Q: How can a small helical binder cover a surface where isoleucines and aromatic rings lie among charged side chains and exposed backbone? That is the problem at this site on a HigA2-like helix-turn-helix domain-containing protein from Xanthomonadaceae.

The target is: MKTQNIYALFSSDPAEFNKQALKGKLGITLIQLIRANGWNQSAASEHLKVAQPRVSDLMRGKLDRFSIDALMELMFRAGYMFDYEFGFPDGEHAPPRLEMKLKKAML

The starting minibinder, of 69 residues, is: MSYFDEVYIEVLKLIEEFRKKYPKEERAYQKILKLAEMAKNDDFLKFHLFHILNAPKMLELFIEIVKKQ

In silico complex, binder last:
């Protein structure tokens, strides 16, 4: 069964919809990275170089306390990076394709 | 108990608190209940519902948008 995009409810404000959807996706991704590393909140605090209450906010879904930039920085501090793939359309009205894949950093 | 099991327990508590704090927001409440039922078997939806209920700016936006439907 296909997972519903809960953030589609905000379609009346496309910019805010996409911002909240991105925060949600980054938040769950970061939690899965923390779990994959076996970190409790104290270890996550040390590896991510943020105060433990900050980790608690993240783990409790309090994402209005984080910018998108802050969430991405935490993912990079966890040792991950994005691998980019680009496609440029042949047609005048088609948008370019950008795909970003999370992967473990090579060093 | 997994992280997502703990999240879901907290989501159910937050739904009860939502009903007390926003007793007149019937549409939002019914939508939240429907999402919670779907979330029983969807760990990602558990977290996203947690985000909606536990981030005040997000909750206010959710309430406003549901009113427009």
């Amino acid at each position: 069964m296909k997972t519903q995009n809960i953030y589609a409810l905000f379609s009346s404000d496309p910019a805010e919809f996409n911002k909240q959807a991105l925060k949600g996706k980054l938040g769950i991704t970061l939690i899965q990275l923390i779990r994959a590393n076996g970190w409790n909140q104290s270890a996550a605090s040390e590896h991510l170089k943020v105060a433990q209450p900050r980790v608690s906010d993240l783990m409790r879904g309090k994402l209005d306390r984080f910018s998108i930039d802050a969430l991405m920085e935490l993912m990079f501090r966890a040792g991950y990076m994005f691998d980019y793939e680009f496609g440029f359309p042949d047609g005048e009205h088609a948008p370019p394709r950008l795909e970003m894949k999370l992967k473990k950093a090579m060093l | 108990m997994s992280y997502f099991d703990e999240v879901y327990i907290e989501v159910l508590k937050l739904i009860e608190e939502f009903r007390k704090k926003y007793p007149k927001e019937e549409r939002a409440y019914q939508k939240i209940l429907k999402l919670a039922e779907m979330a029983k078997n969807d760990d990602f939806l558990k977290f996203h519902l947690f985000h909606i209920l536990n981030a005040p700016k997000m909750l206010e936006l959710f309430i406003e948008i549901v009113k427009k439907q």

A: It has to bury nonpolar surface without leaving polar groups short of partners. Every structure and binding effect discussed here is predicted, and none is measured.

Q: The first trial makes F44E and F50Y in binder helix 3. F44 rests on target I28, and F50 on target R60 and G61. Is the variant expected to keep, gain or lose binding?

A: It is likely to gain binding, and becomes the running best. E44 still touches target I28 and adds a salt bridge to K25, while Y50 keeps only target R60. The charge pair is a plausible cause, though this trial cannot separate the substitutions.

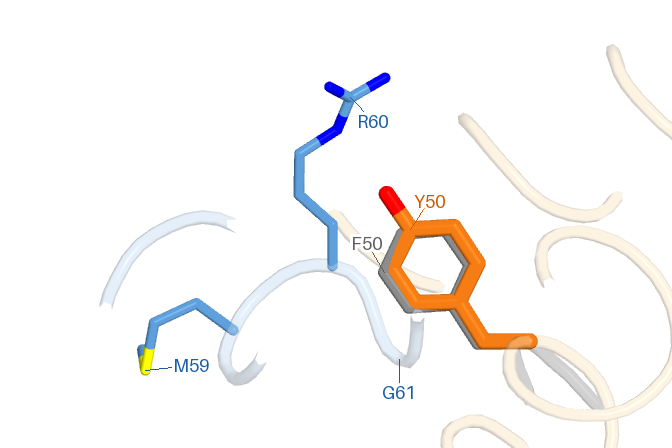
F50Y beside target M59, R60 and G61, with the old side chain gray, the new one orange and target residues blue. The close-ups each come from a single predicted structure, whose polar contacts are dashed; a bond that most other predictions lack is treated as absent in the text.

Q: Next come Y50L and, in the loop after helix 3, A55S. Y50 lies against target R60, and A55 against target D64. What is predicted for complex formation?

A: It is predicted to be strongly favoured, and both substitutions carry forward. L50 covers target R60 and G61, and S55 hydrogen-bonds to target D64. Leucine may fit that turn better, and a hydroxyl suits a carboxylate, but either could account for the gain.

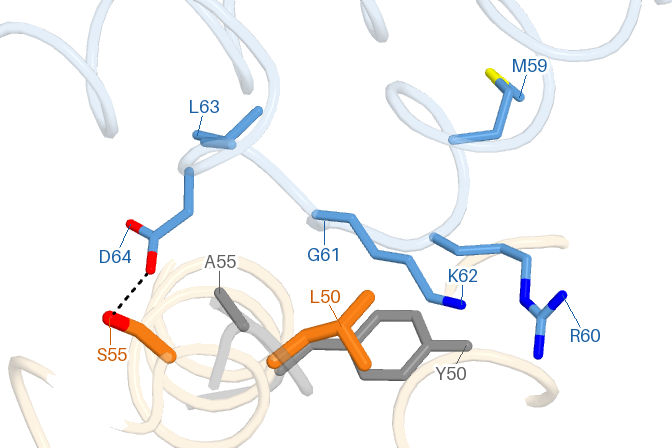
Y50L and A55S beside the target stretch from M59 to D64.

Q: Y3, in binder helix 1, touches target I31, R35 and M59 and hydrogen-bonds to the M59 backbone. Is Y3E an improvement over the running best?

A: No, it is predicted to be a large step backward. E3 forms a salt bridge with target R35 and a hydrogen bond to Q32, but gives up I31 and M59. The new polar links apparently cannot replace the ring's packing and the backbone bond.

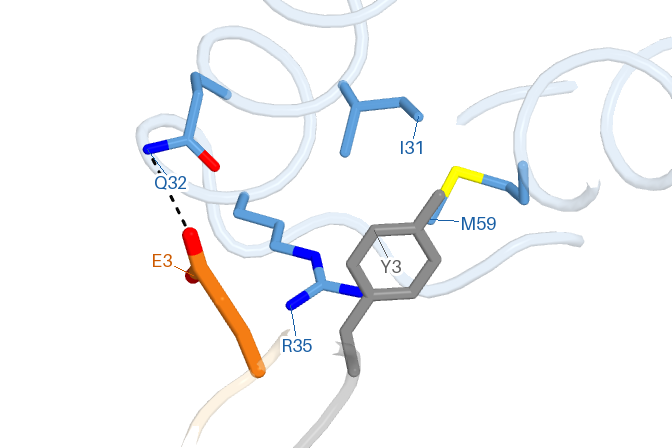
Y3E with target I31, Q32, R35 and M59.

Q: H48, in helix 3, sits against target I6, Y7 and G24, with a hydrogen bond to Y7. Does H48I make the association less stable?

A: Yes, the modelled association becomes much less stable. I48 still meets target I6 and Y7, but loses G24 and the hydrogen bond. This spot seems to need polarity, a flat shape or both.

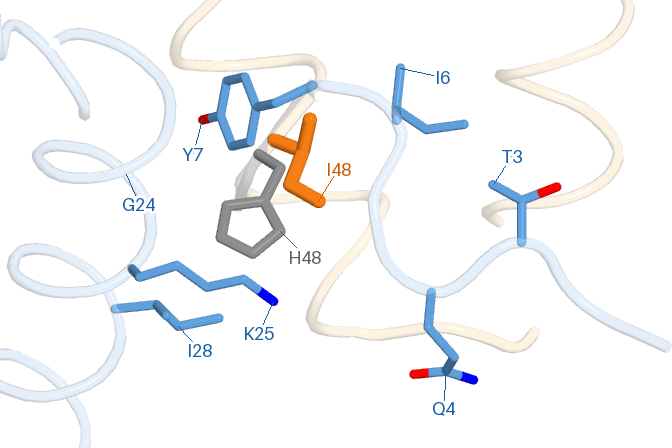
H48I with target residues including I6, Y7 and G24.

Q: Further along helix 3, H51 touches target L63 and hydrogen-bonds to Y7 and Q20. Binder N54 touches target K62 and bonds to the R60 backbone. Should H51Y with N54W be avoided?

A: Yes, predicted binding drops sharply. Y51 bonds to target Q20 and D64 but no longer to Y7, and W54 leans on target K62 and D64 without the backbone bond. The larger rings probably disrupt a close polar fit, though their shares of the loss are unknown.

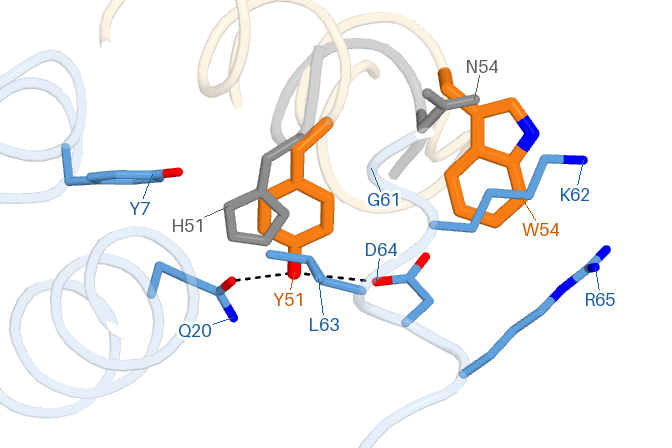
H51Y and N54W with target residues including Y7, Q20, K62 and D64.

Q: F47, in helix 3, nestles among target G27, I28, I31, G61 and L63. Is F47G expected to keep, gain or lose binding?

A: It is likely to lose a great deal. G47 only grazes target I28, and binder F4 and E44 lose their hold on that residue. Removing the ring presumably leaves a nonpolar hollow empty, and glycine may also loosen the helix.

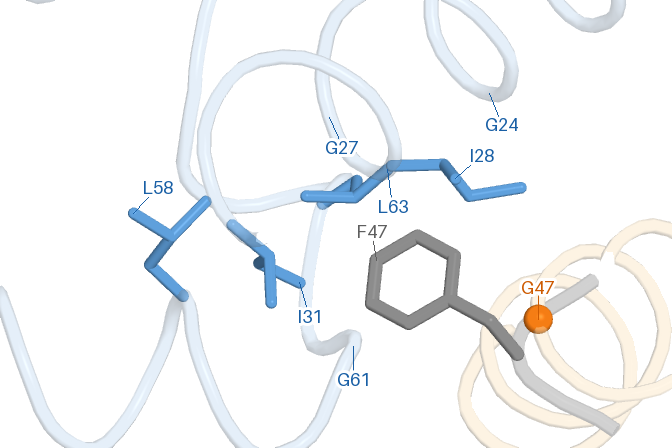
F47G with target residues including G27, I28, I31, G61 and L63.

Q: In the same helix, L45 touches target I6, and L50 touches target R60 and G61. How should L45M with L50K affect complex formation?

A: It is predicted to be strongly disfavoured. M45 retains target I6, while K50 bonds to the backbone of target R60 and loses G61. A positive charge beside that arginine may be costly, but the methionine could contribute too.

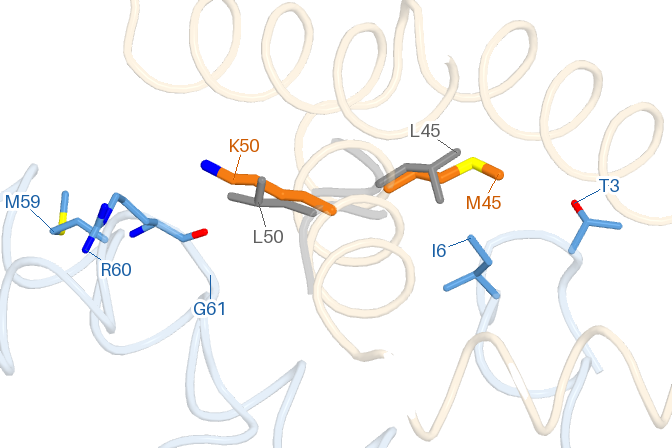
L45M and L50K with target T3, I6, M59, R60 and G61.

Q: I52, also in helix 3, contacts target I6, Y7 and F10. Does I52Y improve on the running best?

A: No, the prediction is a major setback. Y52 keeps only target F10, which suggests that the long ring cannot settle where the compact isoleucine fits.

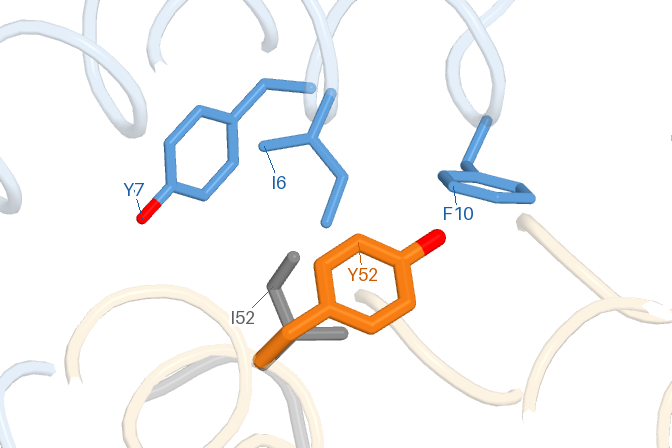
I52Y with target I6, Y7 and F10.

Q: L35, in binder helix 2, rests on target I6. Does L35E destabilize the association?

A: Yes, the computed association is far less stable. E35 has no lasting contact with the target, and the binder sits in a different pose. A charge is probably unwelcome against this nonpolar patch, although the shift makes a local explanation uncertain.

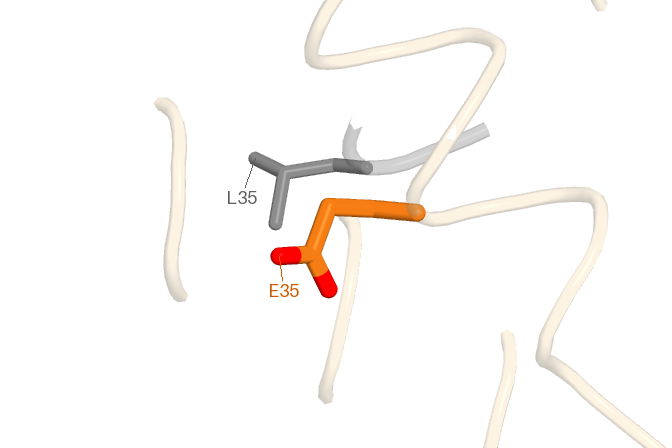
L35E, with the old binder laid onto the new pose and no target residue near enough to draw.

Q: Back in helix 3, H51 bonds to target Y7 and Q20, and I52 touches target I6, Y7 and F10. Should H51Q with I52L be avoided?

A: Yes, binding is expected to drop. Q51 preserves the bonds to both partners, but L52 reaches only target I6, and binder L45 loses that contact. The altered branching at 52 may be responsible, though loss of the histidine ring cannot be excluded.

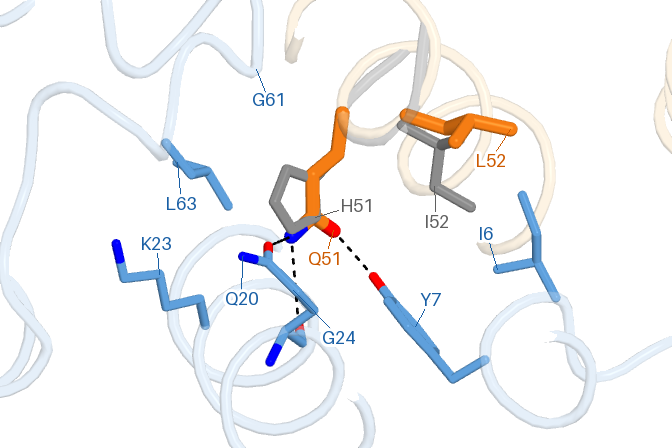
H51Q and I52L with target residues including I6, Y7, Q20 and L63.

Q: Binder E44 pairs with target K25 and touches I28. F62, in binder helix 4, lies on target L9 and F10. Would E44Y with F62A keep, gain or lose binding?

A: It is likely to lose binding. Y44 keeps target I28 without the salt bridge, and A62 keeps target F10 without L9. Either loss could matter.

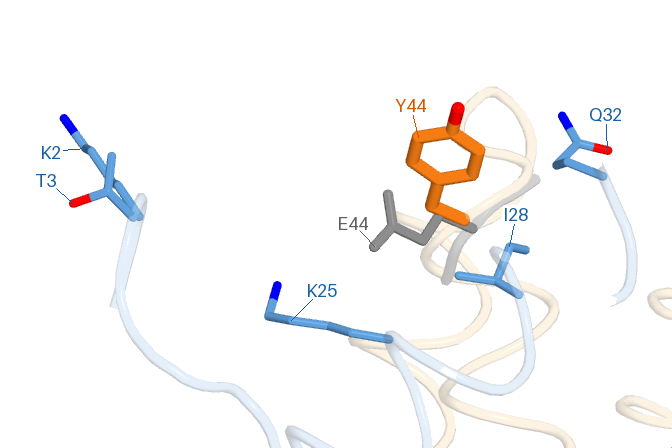
E44Y with target residues including K25 and I28.

Q: What does E44M alone, replacing that same partner of target K25 and I28, do to complex formation?

A: It is predicted to be disfavoured. M44 still lies against target I28 but cannot form the salt bridge. With no accompanying substitution, this is better evidence that the charge pair helps.

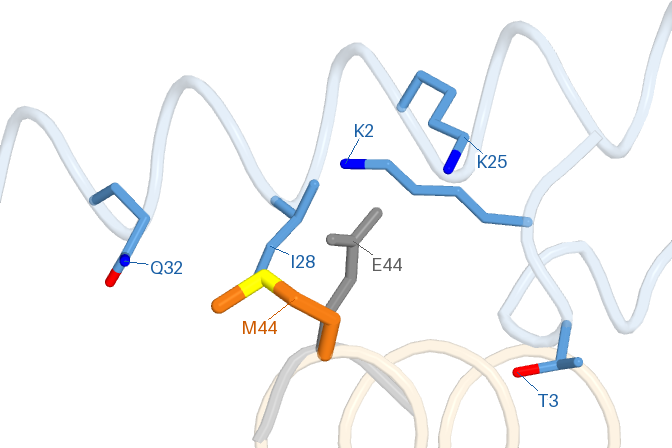
E44M with target residues including K25 and I28.

Q: Binder Y3 touches target I31, R35 and M59, and the binder's loop residue D42 hydrogen-bonds to target T3. Is Y3V with D42N an improvement?

A: No, it is modelled as a long step backward. V3 retains target I31 and R35 but loses M59, and N42 finds no steady partner. Binder E6 gains a salt bridge to target R35, apparently without making up the difference. Both replacements of Y3 lose target M59, hinting that reach matters, though D42N may share the blame here.

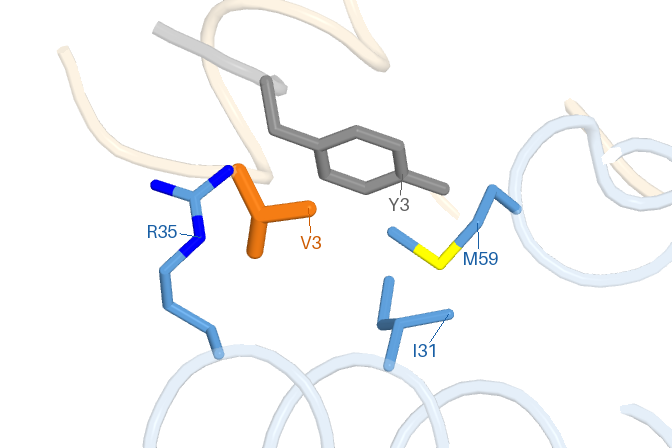
Y3V with target I31, R35 and M59.

Q: L61, in helix 4, lies against target F10. Does L61N make the association less stable?

A: No, it is predicted to become more stable, and this variant is the new running best. N61 only brushes target F10 and S11, and binder L45 loses target I6. These contacts do not explain the gain.

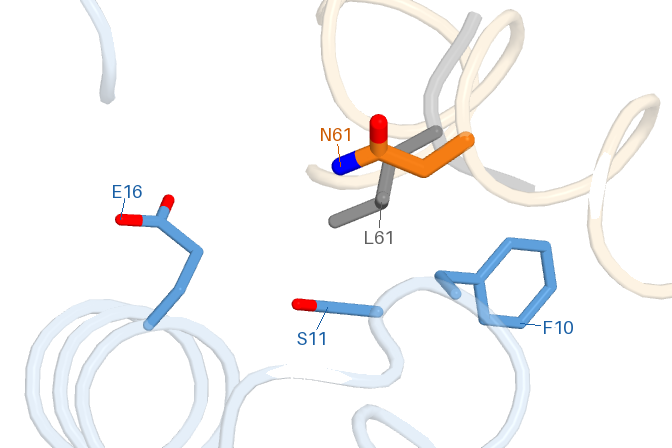
L61N with target F10, S11 and E16.

Q: In that helix, M58 touches target Y7, F10 and Q20, and F62 now touches just target F10. Should M58F with F62R be avoided?

A: Yes, predicted binding falls steeply. Neither new side chain holds a steady contact. Binder L35 also leaves target I6, and binder K57 loses its salt bridge to target E16. A rigid ring, an added charge or both may unseat helix 4.

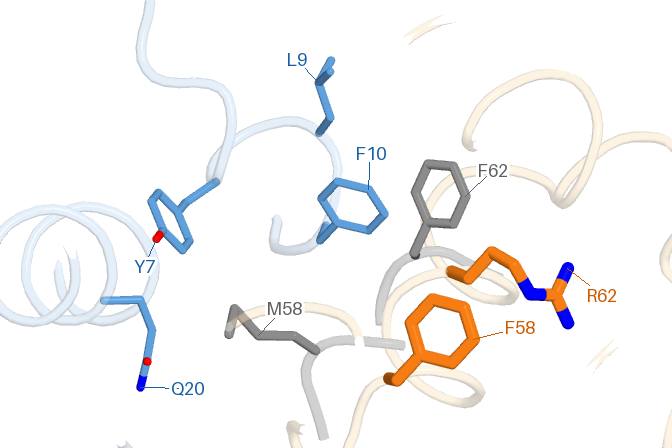
M58F and F62R with target Y7, L9, F10 and Q20.

Q: Binder N54 bonds to the backbone of target R60 and touches K62, while binder M58 meets target Y7, F10 and Q20. Is N54Q with M58Q expected to keep, gain or lose binding?

A: It is likely to keep about the same binding, so the running best stands. Q54 preserves the asparagine's contacts, and Q58 trades packing against target Y7 and F10 for a hydrogen bond to Q20. The gains and losses may roughly cancel.

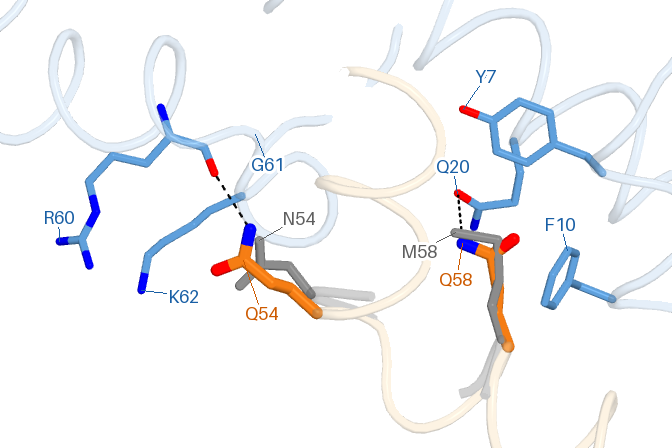
N54Q and M58Q with target residues including Y7, F10, Q20, R60 and K62.

Q: Which design is best overall?

A: The one carrying F44E, F50L, A55S and L61N, which is predicted to bind far better than the start.

Its sequence is: MSYFDEVYIEVLKLIEEFRKKYPKEERAYQKILKLAEMAKNDDELKFHLLHILNSPKMLENFIEIVKKQ

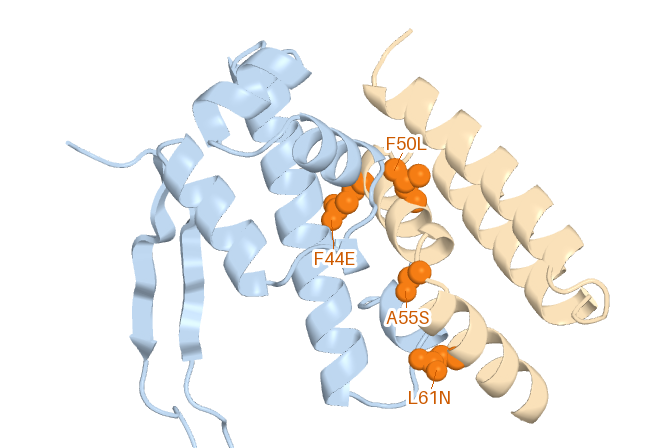
The whole final complex, with the target pale blue, the binder pale orange and side chains that differ from the start as orange spheres.

Q: What does this target want from a binder?

A: The predictions favour closely fitted nonpolar packing. Binder F47 fills the hollow by target I28, I31 and L63, and binder Y3 reaches across target I31 to the M59 backbone. The aliphatic L35 and I52 cover the target patch around I6 and F10.

They also favour specific polar partners: histidine at 48 for target Y7, and glutamate at 44 for target K25. Support for binder L50, H51, S55, F62 and an amide at 54 comes only from paired substitutions. Asparagine is preferred to leucine at 61 for unclear reasons, and glutamine at 58 is tolerated alongside N54Q.

The predictions argue against stripping the rings from binder positions 3 or 47, putting a negative charge at 35, a bulky ring at 52, or a nonpolar side chain at 44 or 48. Positive charges at 50 and 62 are also suspect. A new salt bridge seems to pay when the packing beside it survives.